Editing a helical minibinder against a PqqD family protein

The surface this binder covers is mostly β-strand, edged by loops, and mixes polar, acidic and hydrophobic side chains. It belongs to a PqqD family protein from Bacillota, and the sequence used may be a single domain of it.

Target: MTIQTINDFKNKFIIINYAFFTDIFTKPIWGDMGEDTASITLTVVNDTWHLHFIRTQSGEPYPLSDTVCNVIDEYEKDLTDEELYEFLAHHNIMKEFEDAVLML

Starting binder, 92 residues: MTREEREAERLFELRGEIRSLLQRMLVLAVERKEYRPELEAIALELIDVAEDFIEEVKRSRFGRRAKTELMIMAYHLRSGVKVILREARKGR

Backbone model:
């Protein structure tokens, strides 16, 4: 996948897109077999990617507080096409991203 | 109707309301970047409904895994709508 392909995919999020809010990638992390879950979504607004990352405690009793029941880590960032490419490559999730977009 | 069935039905209602608001927002926003009071109003309502959905999931008797999945969806929705609201306000 190339940076140009990422830019081309942006149109799928804008034109067909119920997918402004679709999970791109969700998988268990740390603590074996679903103790935590990492979830990433992407939204496109004004030609800019918005990444939202959530880590939740799955497989454990929840909630521990009224304010954030299952979310134990959260982070957001606006990304350029190049920054998104580097993020996907660094985490080795390029295939998952491509698959999620093609299902839109 | 049991309490579990009533709770599930309420969550379906809230999910349906979210879908309707998203469709209205998409009609208003898809090809435009400019601020519109209607887009702002719909985004604010979506945030409110997403907050209600989160609270109903917390109160539900769904299993731990199902609640986690529903909560993840709702938090991501809220984040995305907040971004749309932020961009709508830049045109004011």

Nothing here has been tested at the bench: all structures and effects on binding are computed. Each trial edits the best design so far, called the incumbent, and is compared with it. Residues belong to the binder unless identified as the target's.

Trial 1 is R36F+A66P+M71I, one edit in a loop and two in helix 3. The starting design has no reliable placement on the target, so the old residues have no contacts to describe. The variant comes out ahead in the prediction and becomes the incumbent. I71 rests against target C69, while F36 and P66 make no lasting contact. A branched hydrophobic side chain plausibly suits the cysteine, but any of the three edits could be responsible.

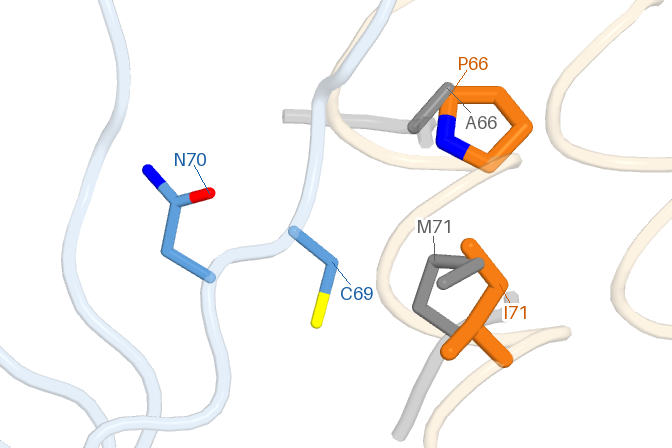
M71I and A66P near target C69 and N70, with old side chains in gray, new ones in orange and target residues in blue. Only one of the repeated predictions is pictured each time, with dashes for its possible hydrogen bonds; only those that persist from model to model count as bonds in the text.

Trial 2, H76F+S79N+R86Q, falls within helix 3. H76 hydrogen-bonds to target S39, T41 and H52 and also lies against target I40 and I54. S79 touches target H52 and hydrogen-bonds to target E76, and R86 forms a salt bridge with target D78. The variant ranks far lower, with no dependable pose. Phenylalanine lacks histidine's hydrogen-bonding nitrogens and glutamine lacks arginine's charge, so several polar links are probably lost together.

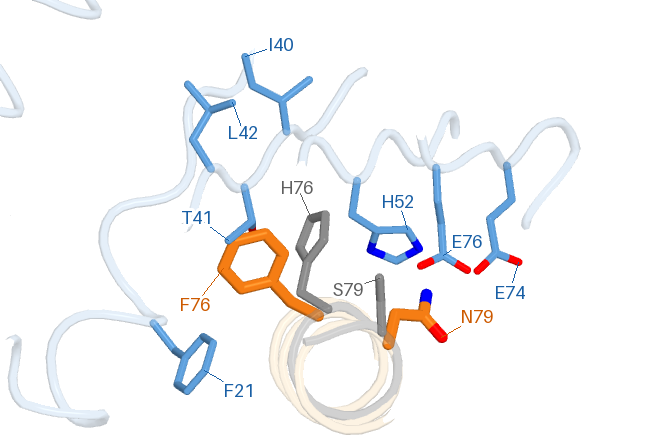
H76F and S79N laid onto the incumbent's pose, near target T41, H52 and E76.

Trial 3 pairs Y75W+R86H. Y75 sits against target I54 and V71, and R86 reaches target D78. The result is a poorer predicted binder whose placement is uncertain. Tryptophan may be too large for the tyrosine's spot, and histidine, short and mostly neutral, is a doubtful partner for aspartate.

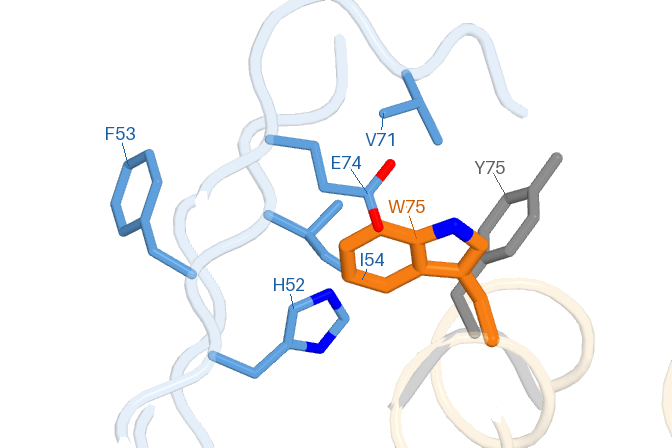
Y75W laid onto the incumbent's pose, near target I54, V71 and E74.

In trial 4 the edits are K33P+R64P+H76Q+E87V. Loop residue K33 grazes target N46, while R64 in helix 3 hydrogen-bonds to the backbone of target G59 and touches target V68. H76 has its three hydrogen bonds, and E87 leans on target V45 and hydrogen-bonds to target N46. This design comes out far behind in the prediction and finds no settled pose. Proline and valine cannot form those side-chain hydrogen bonds, and glutamine lacks histidine's flat ring, but four edits leave the cause open.

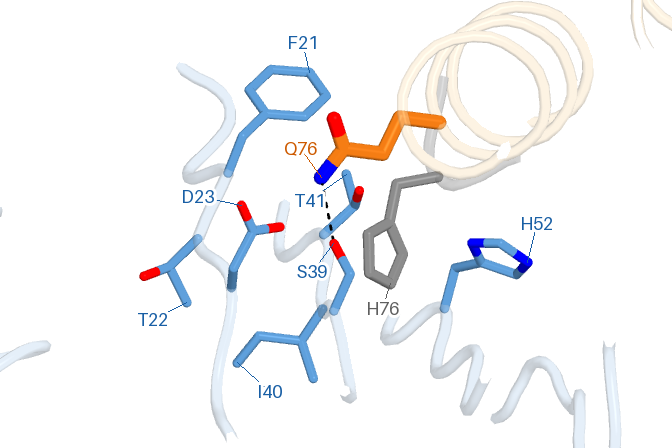
H76Q near target S39, T41 and H52.

Trial 5 makes K58F+R64M+S79E. K58, in helix 2, just brushes target D66; R64 binds the backbone of target G59, and S79 bonds to target E76. The variant ranks lower and cannot be placed reliably. Methionine gives up arginine's hydrogen-bond donors, and a glutamate at 79 would probably repel target E76.

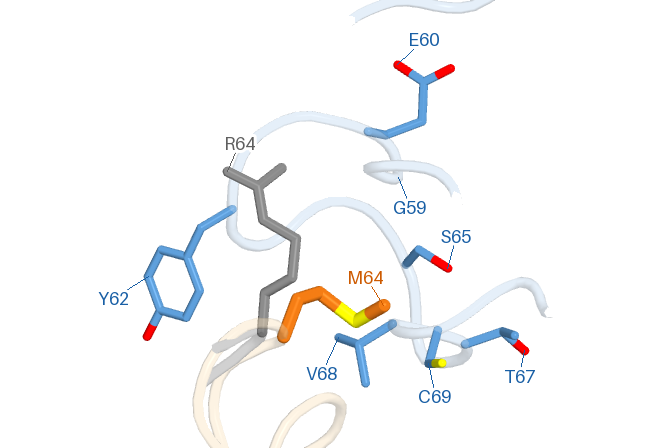
R64M laid onto the incumbent's pose, near target G59, E60 and V68.

Trial 6 combines R19M+H76V+I84E. R19 in helix 1 has no regular target partner, H76 holds target S39, T41 and H52, and I84 skims target V45. The edited design is a much poorer predicted binder, without a trustworthy pose. Valine offers neither a ring nor polar atoms, making H76V a likely contributor, though it is not tested alone.

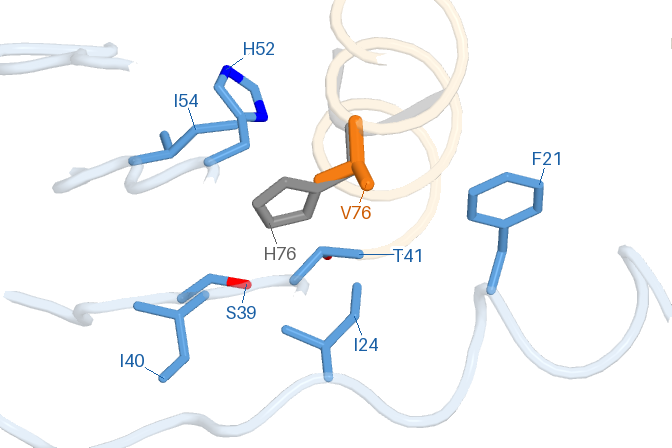
H76V laid onto the incumbent's pose, near target S39, T41 and H52.

Trial 7 is V27D+V83A. V27 in helix 1 makes no consistent target contact, and V83 in helix 3 lies against target V45 and H50. The pair ranks higher, and both edits carry forward. The pose shifts, with A83 touching only target H50 and D27 still lacking a partner. These contacts do not explain the gain.

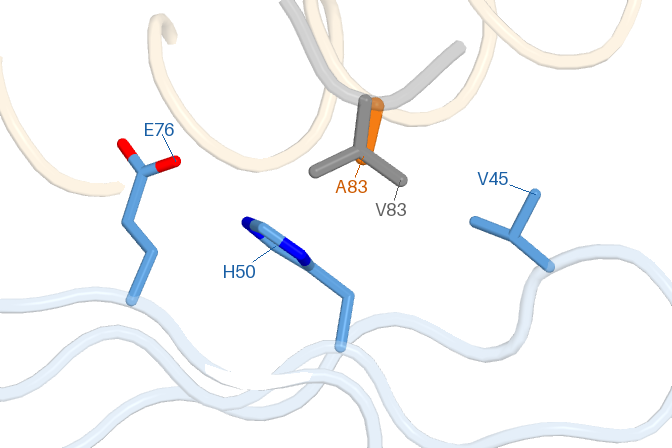
V83A near target V45 and H50.

Trial 8 has one edit, K58Q, at a lysine that has no stable target contact in the incumbent. It yields a better predicted binder, the new incumbent. Q58 touches target C69 and hydrogen-bonds to its backbone. The pose moves again: R64 gains contact with target S58 and T67, and K67 trades contact with target V68 for a hydrogen bond to the backbone of target T67. The gain belongs to this edit, probably because a neutral amide pairs well with exposed strand backbone and helps seat its neighbours.

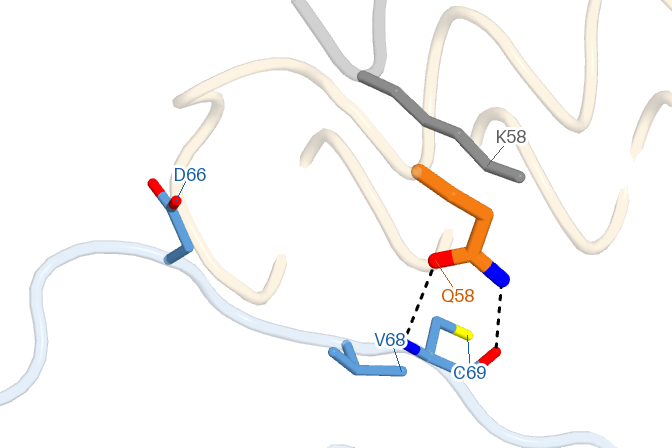
K58Q near target D66, V68 and C69.

Trial 9 changes helix 3 with L77Y+S79T+E87L. L77 nestles against target Y18 and F21, and S79 hydrogen-bonds to target H50 and E76 while touching target H52. E87 contacts target V45 and bonds to target N46, but sits close to the like charge of target D78. The variant falls far behind in the prediction and has no clear pose. Any relief from removing that charge may be outweighed by the lost hydrogen bond, or by crowding from the larger residues at 77 and 79.

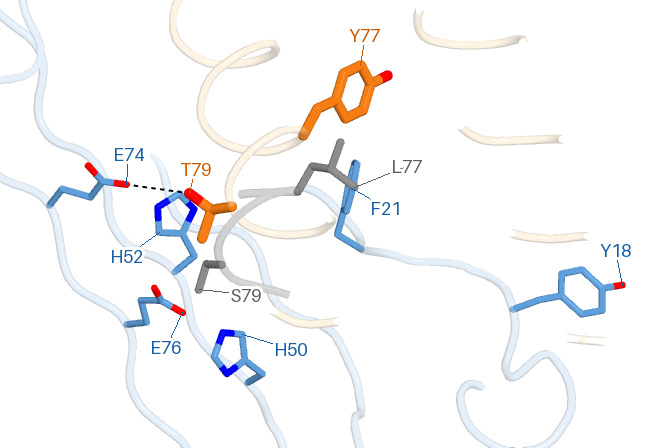
S79T and L77Y near target Y18, F21, H50, H52 and E76.

Trial 10 brings L26I+K67E. L26 in helix 1 has only glancing contact with target I14, whereas K67 lies on target T67 and hydrogen-bonds to its backbone. The design ranks far lower. Neither new residue holds the target, and other links go too: Q58 to target C69, T68 to target S58 and I72 to target S39. Glutamate cannot donate lysine's hydrogen bond and adds negative charge to an acidic neighbourhood, which may loosen this end of the interface.

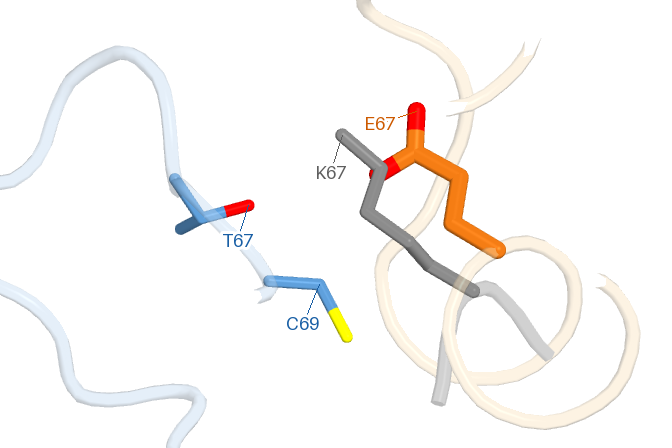
K67E near target T67 and C69.

Trial 11 is R32G+G80I+V81T+A83V. Loop residue R32 and helix 3 residue V81 have no lasting target contacts, G80 barely reaches target T43 and H50, and A83 touches target H50. The set comes out ahead in the prediction, and all four edits enter the incumbent. I80 meets target F21, and the restored V83 spans target V45 and H50, while G32 and T81 have no partners. In the shifted pose Y75 gains target E74, although a few contacts disappear, including the hydrogen bond from S79 to target H50. Added hydrophobic packing is a reasonable explanation, as is replacing a glycine within a helix, but no edit is isolated.

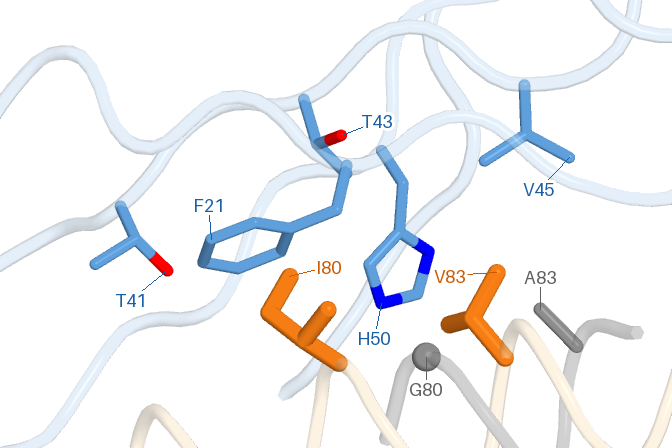
G80I and A83V near target F21, T43, V45 and H50.

Trial 12 tests Y75W alone, where the tyrosine now lies against target I54, V71 and E74. The variant is a far poorer predicted binder, and its pose is no longer well defined. This loss can be assigned to one edit. The site seems fitted to tyrosine's shape, so a larger aromatic surface need not pack better.

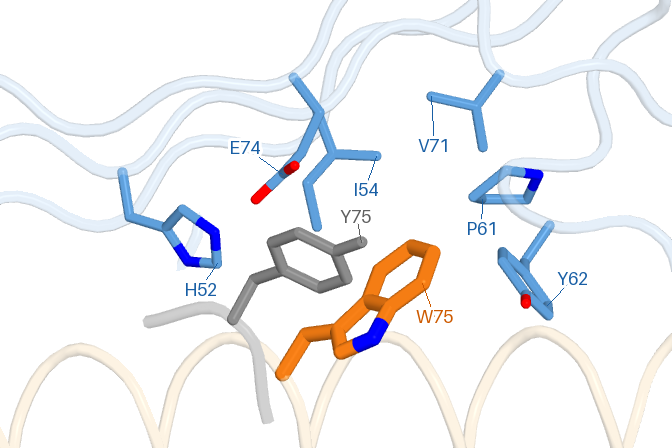
Y75W near target I54, V71 and E74.

Trial 13 applies Q58M+K67S+I80T+E87D. Q58 and K67 hydrogen-bond to the backbone of target C69 and T67 respectively, I80 rests on target F21, and E87 contacts target V45 and N46. The variant ranks far lower, with no reliable placement. Methionine lacks the amide, serine and aspartate have less reach, and threonine is less hydrophobic, so four contacts may weaken at once.

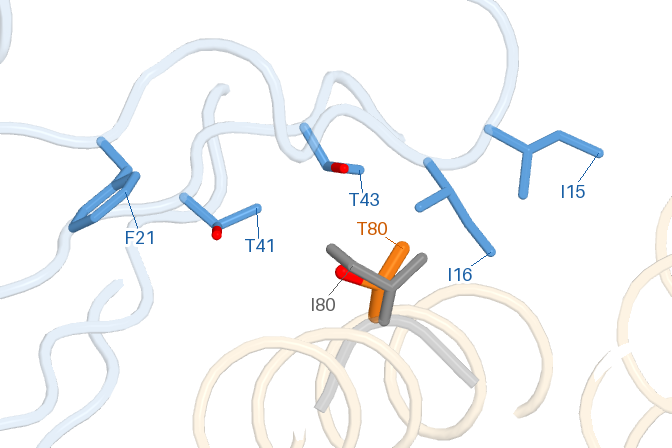
I80T near target F21, T41 and T43.

In trial 14, H76E+I80A replaces the histidine bonded to target S39, T41 and H52 and the isoleucine on target F21. The design comes out behind in the prediction. The new glutamate hydrogen-bonds to target N17, S39 and T41 but misses target H52, and A80 touches target I15 instead. A29 and R65 pick up target F13 and F21, while E87 loses its bond to target N46. Keeping hydrogen bonds apparently does not make up for the lost packing of the ring and the isoleucine.

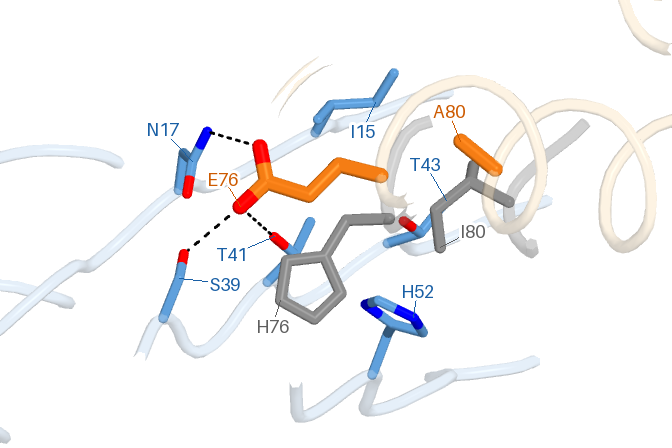
H76E and I80A near target I15, N17, S39, T41 and H52, with the incumbent laid onto the variant's pose.

Trial 15 is E34D+E87S. Loop residue E34 has no regular target partner, and E87 touches target V45 and hydrogen-bonds to target N46. This is a poorer predicted binder than the incumbent. S87 keeps both contacts and D34 makes none, so the contacts leave the drop unexplained.

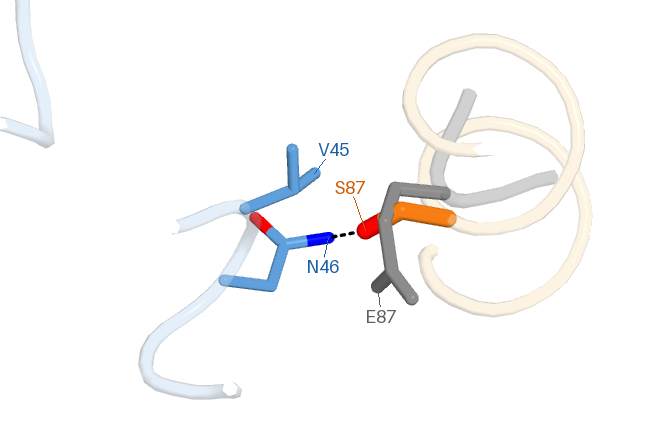
E87S near target V45 and N46, with the incumbent laid onto the variant's pose.

Trial 16, R61L+R78F, replaces two arginines. R61, in a loop, forms a salt bridge with target D66, and R78, in helix 3, forms one with target E74. The variant ranks far lower. Neither new residue keeps a contact, and as the pose shifts R64 loses target E35, T67 and its salt bridge with target E60. S79 gains a hydrogen bond to target H50 and K82 a salt bridge with target E76, but these seem not to offset the lost charge pairing.

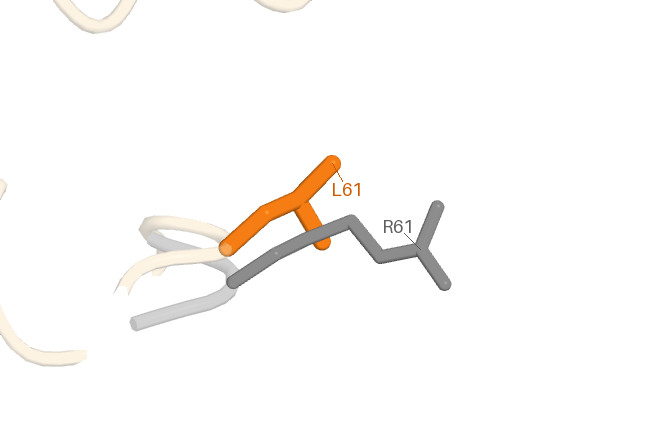
R61L, with the incumbent laid onto the variant's pose and no target residue near enough to draw.

Trial 17 joins G32M+R78N. G32 has no steady partner on the target, while R78 pairs with target E74. The design comes out far behind in the prediction, with its position unresolved. Asparagine cannot keep the salt bridge, though the loop may also depend on glycine's flexibility.

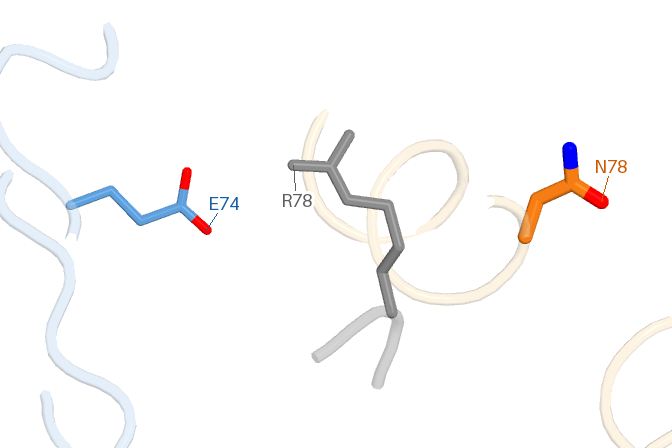
R78N laid onto the incumbent's pose, near target E74.

Trial 18 makes G32L+Y75H, changing the same loop glycine and the tyrosine on target I54, V71 and E74. The result is a much poorer predicted binder. H75 retains only target I54, and L32 makes no lasting contact. The pose shifts, Q58 loses its bond to target C69, R64 leaves target E35 and S58, and E87 comes near the like charge of target D78. A smaller ring probably covers this site less well than tyrosine, although the loop edit may share the cost.

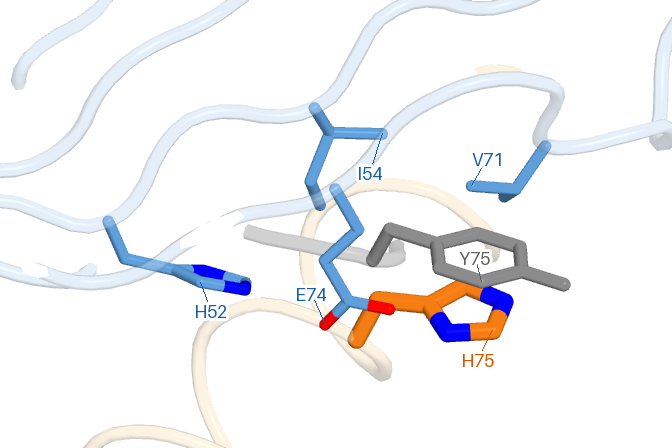
Y75H near target I54, V71 and E74.

The best design overall is the one from trial 11, carrying V27D+R32G+R36F+K58Q+A66P+M71I+G80I+V81T. It ranks far higher than the start, and its interface is predicted with confidence.

Final binder: MTREEREAERLFELRGEIRSLLQRMLDLAVEGKEYFPELEAIALELIDVAEDFIEEVQRSRFGRRPKTELIIMAYHLRSITKVILREARKGR

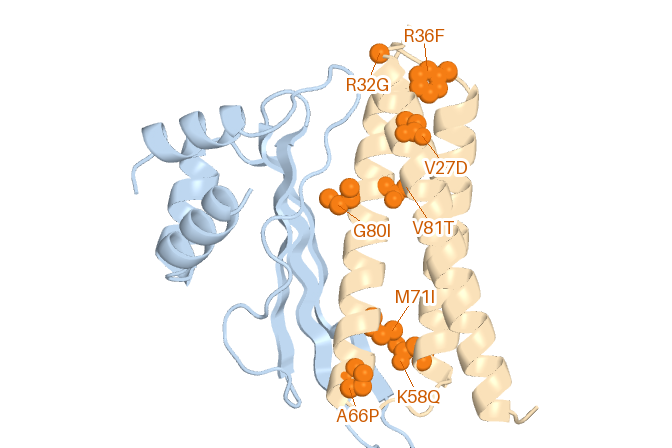
The final complex, with the target in pale blue, the binder in pale orange and side chains that differ from the start as orange spheres.

Against this target, the predictions favor one helix laid across the strands, with polar and hydrophobic side chains matched to each patch. At its center they favor H76 for the polar cluster of target S39, T41 and H52, a small S79 beside target E76, and Y75 over target I54 and V71. Branched hydrophobic residues supply the surrounding packing: I71 on target C69, I72 on target T37, S39, I54 and T56, I80 on target F21, and V83 on target V45 and H50, although alanine also appears workable at 83.

Around this center, the predictions favor Q58 and K67 as hydrogen-bonding partners for the target's backbone, with T68 bonding to target S58 and E87 to target N46. Arginines at 61, 64, 78 and 86 meet target D66, E60, E74 and D78 respectively. The predictions disfavor removing these positive charges, placing glutamate at 67 or 79, shrinking I80, or replacing Y75, H76 or E87. Only the benefit of K58Q and the cost of Y75W come from single edits; the other preferences are inferred from contacts and from edits made together.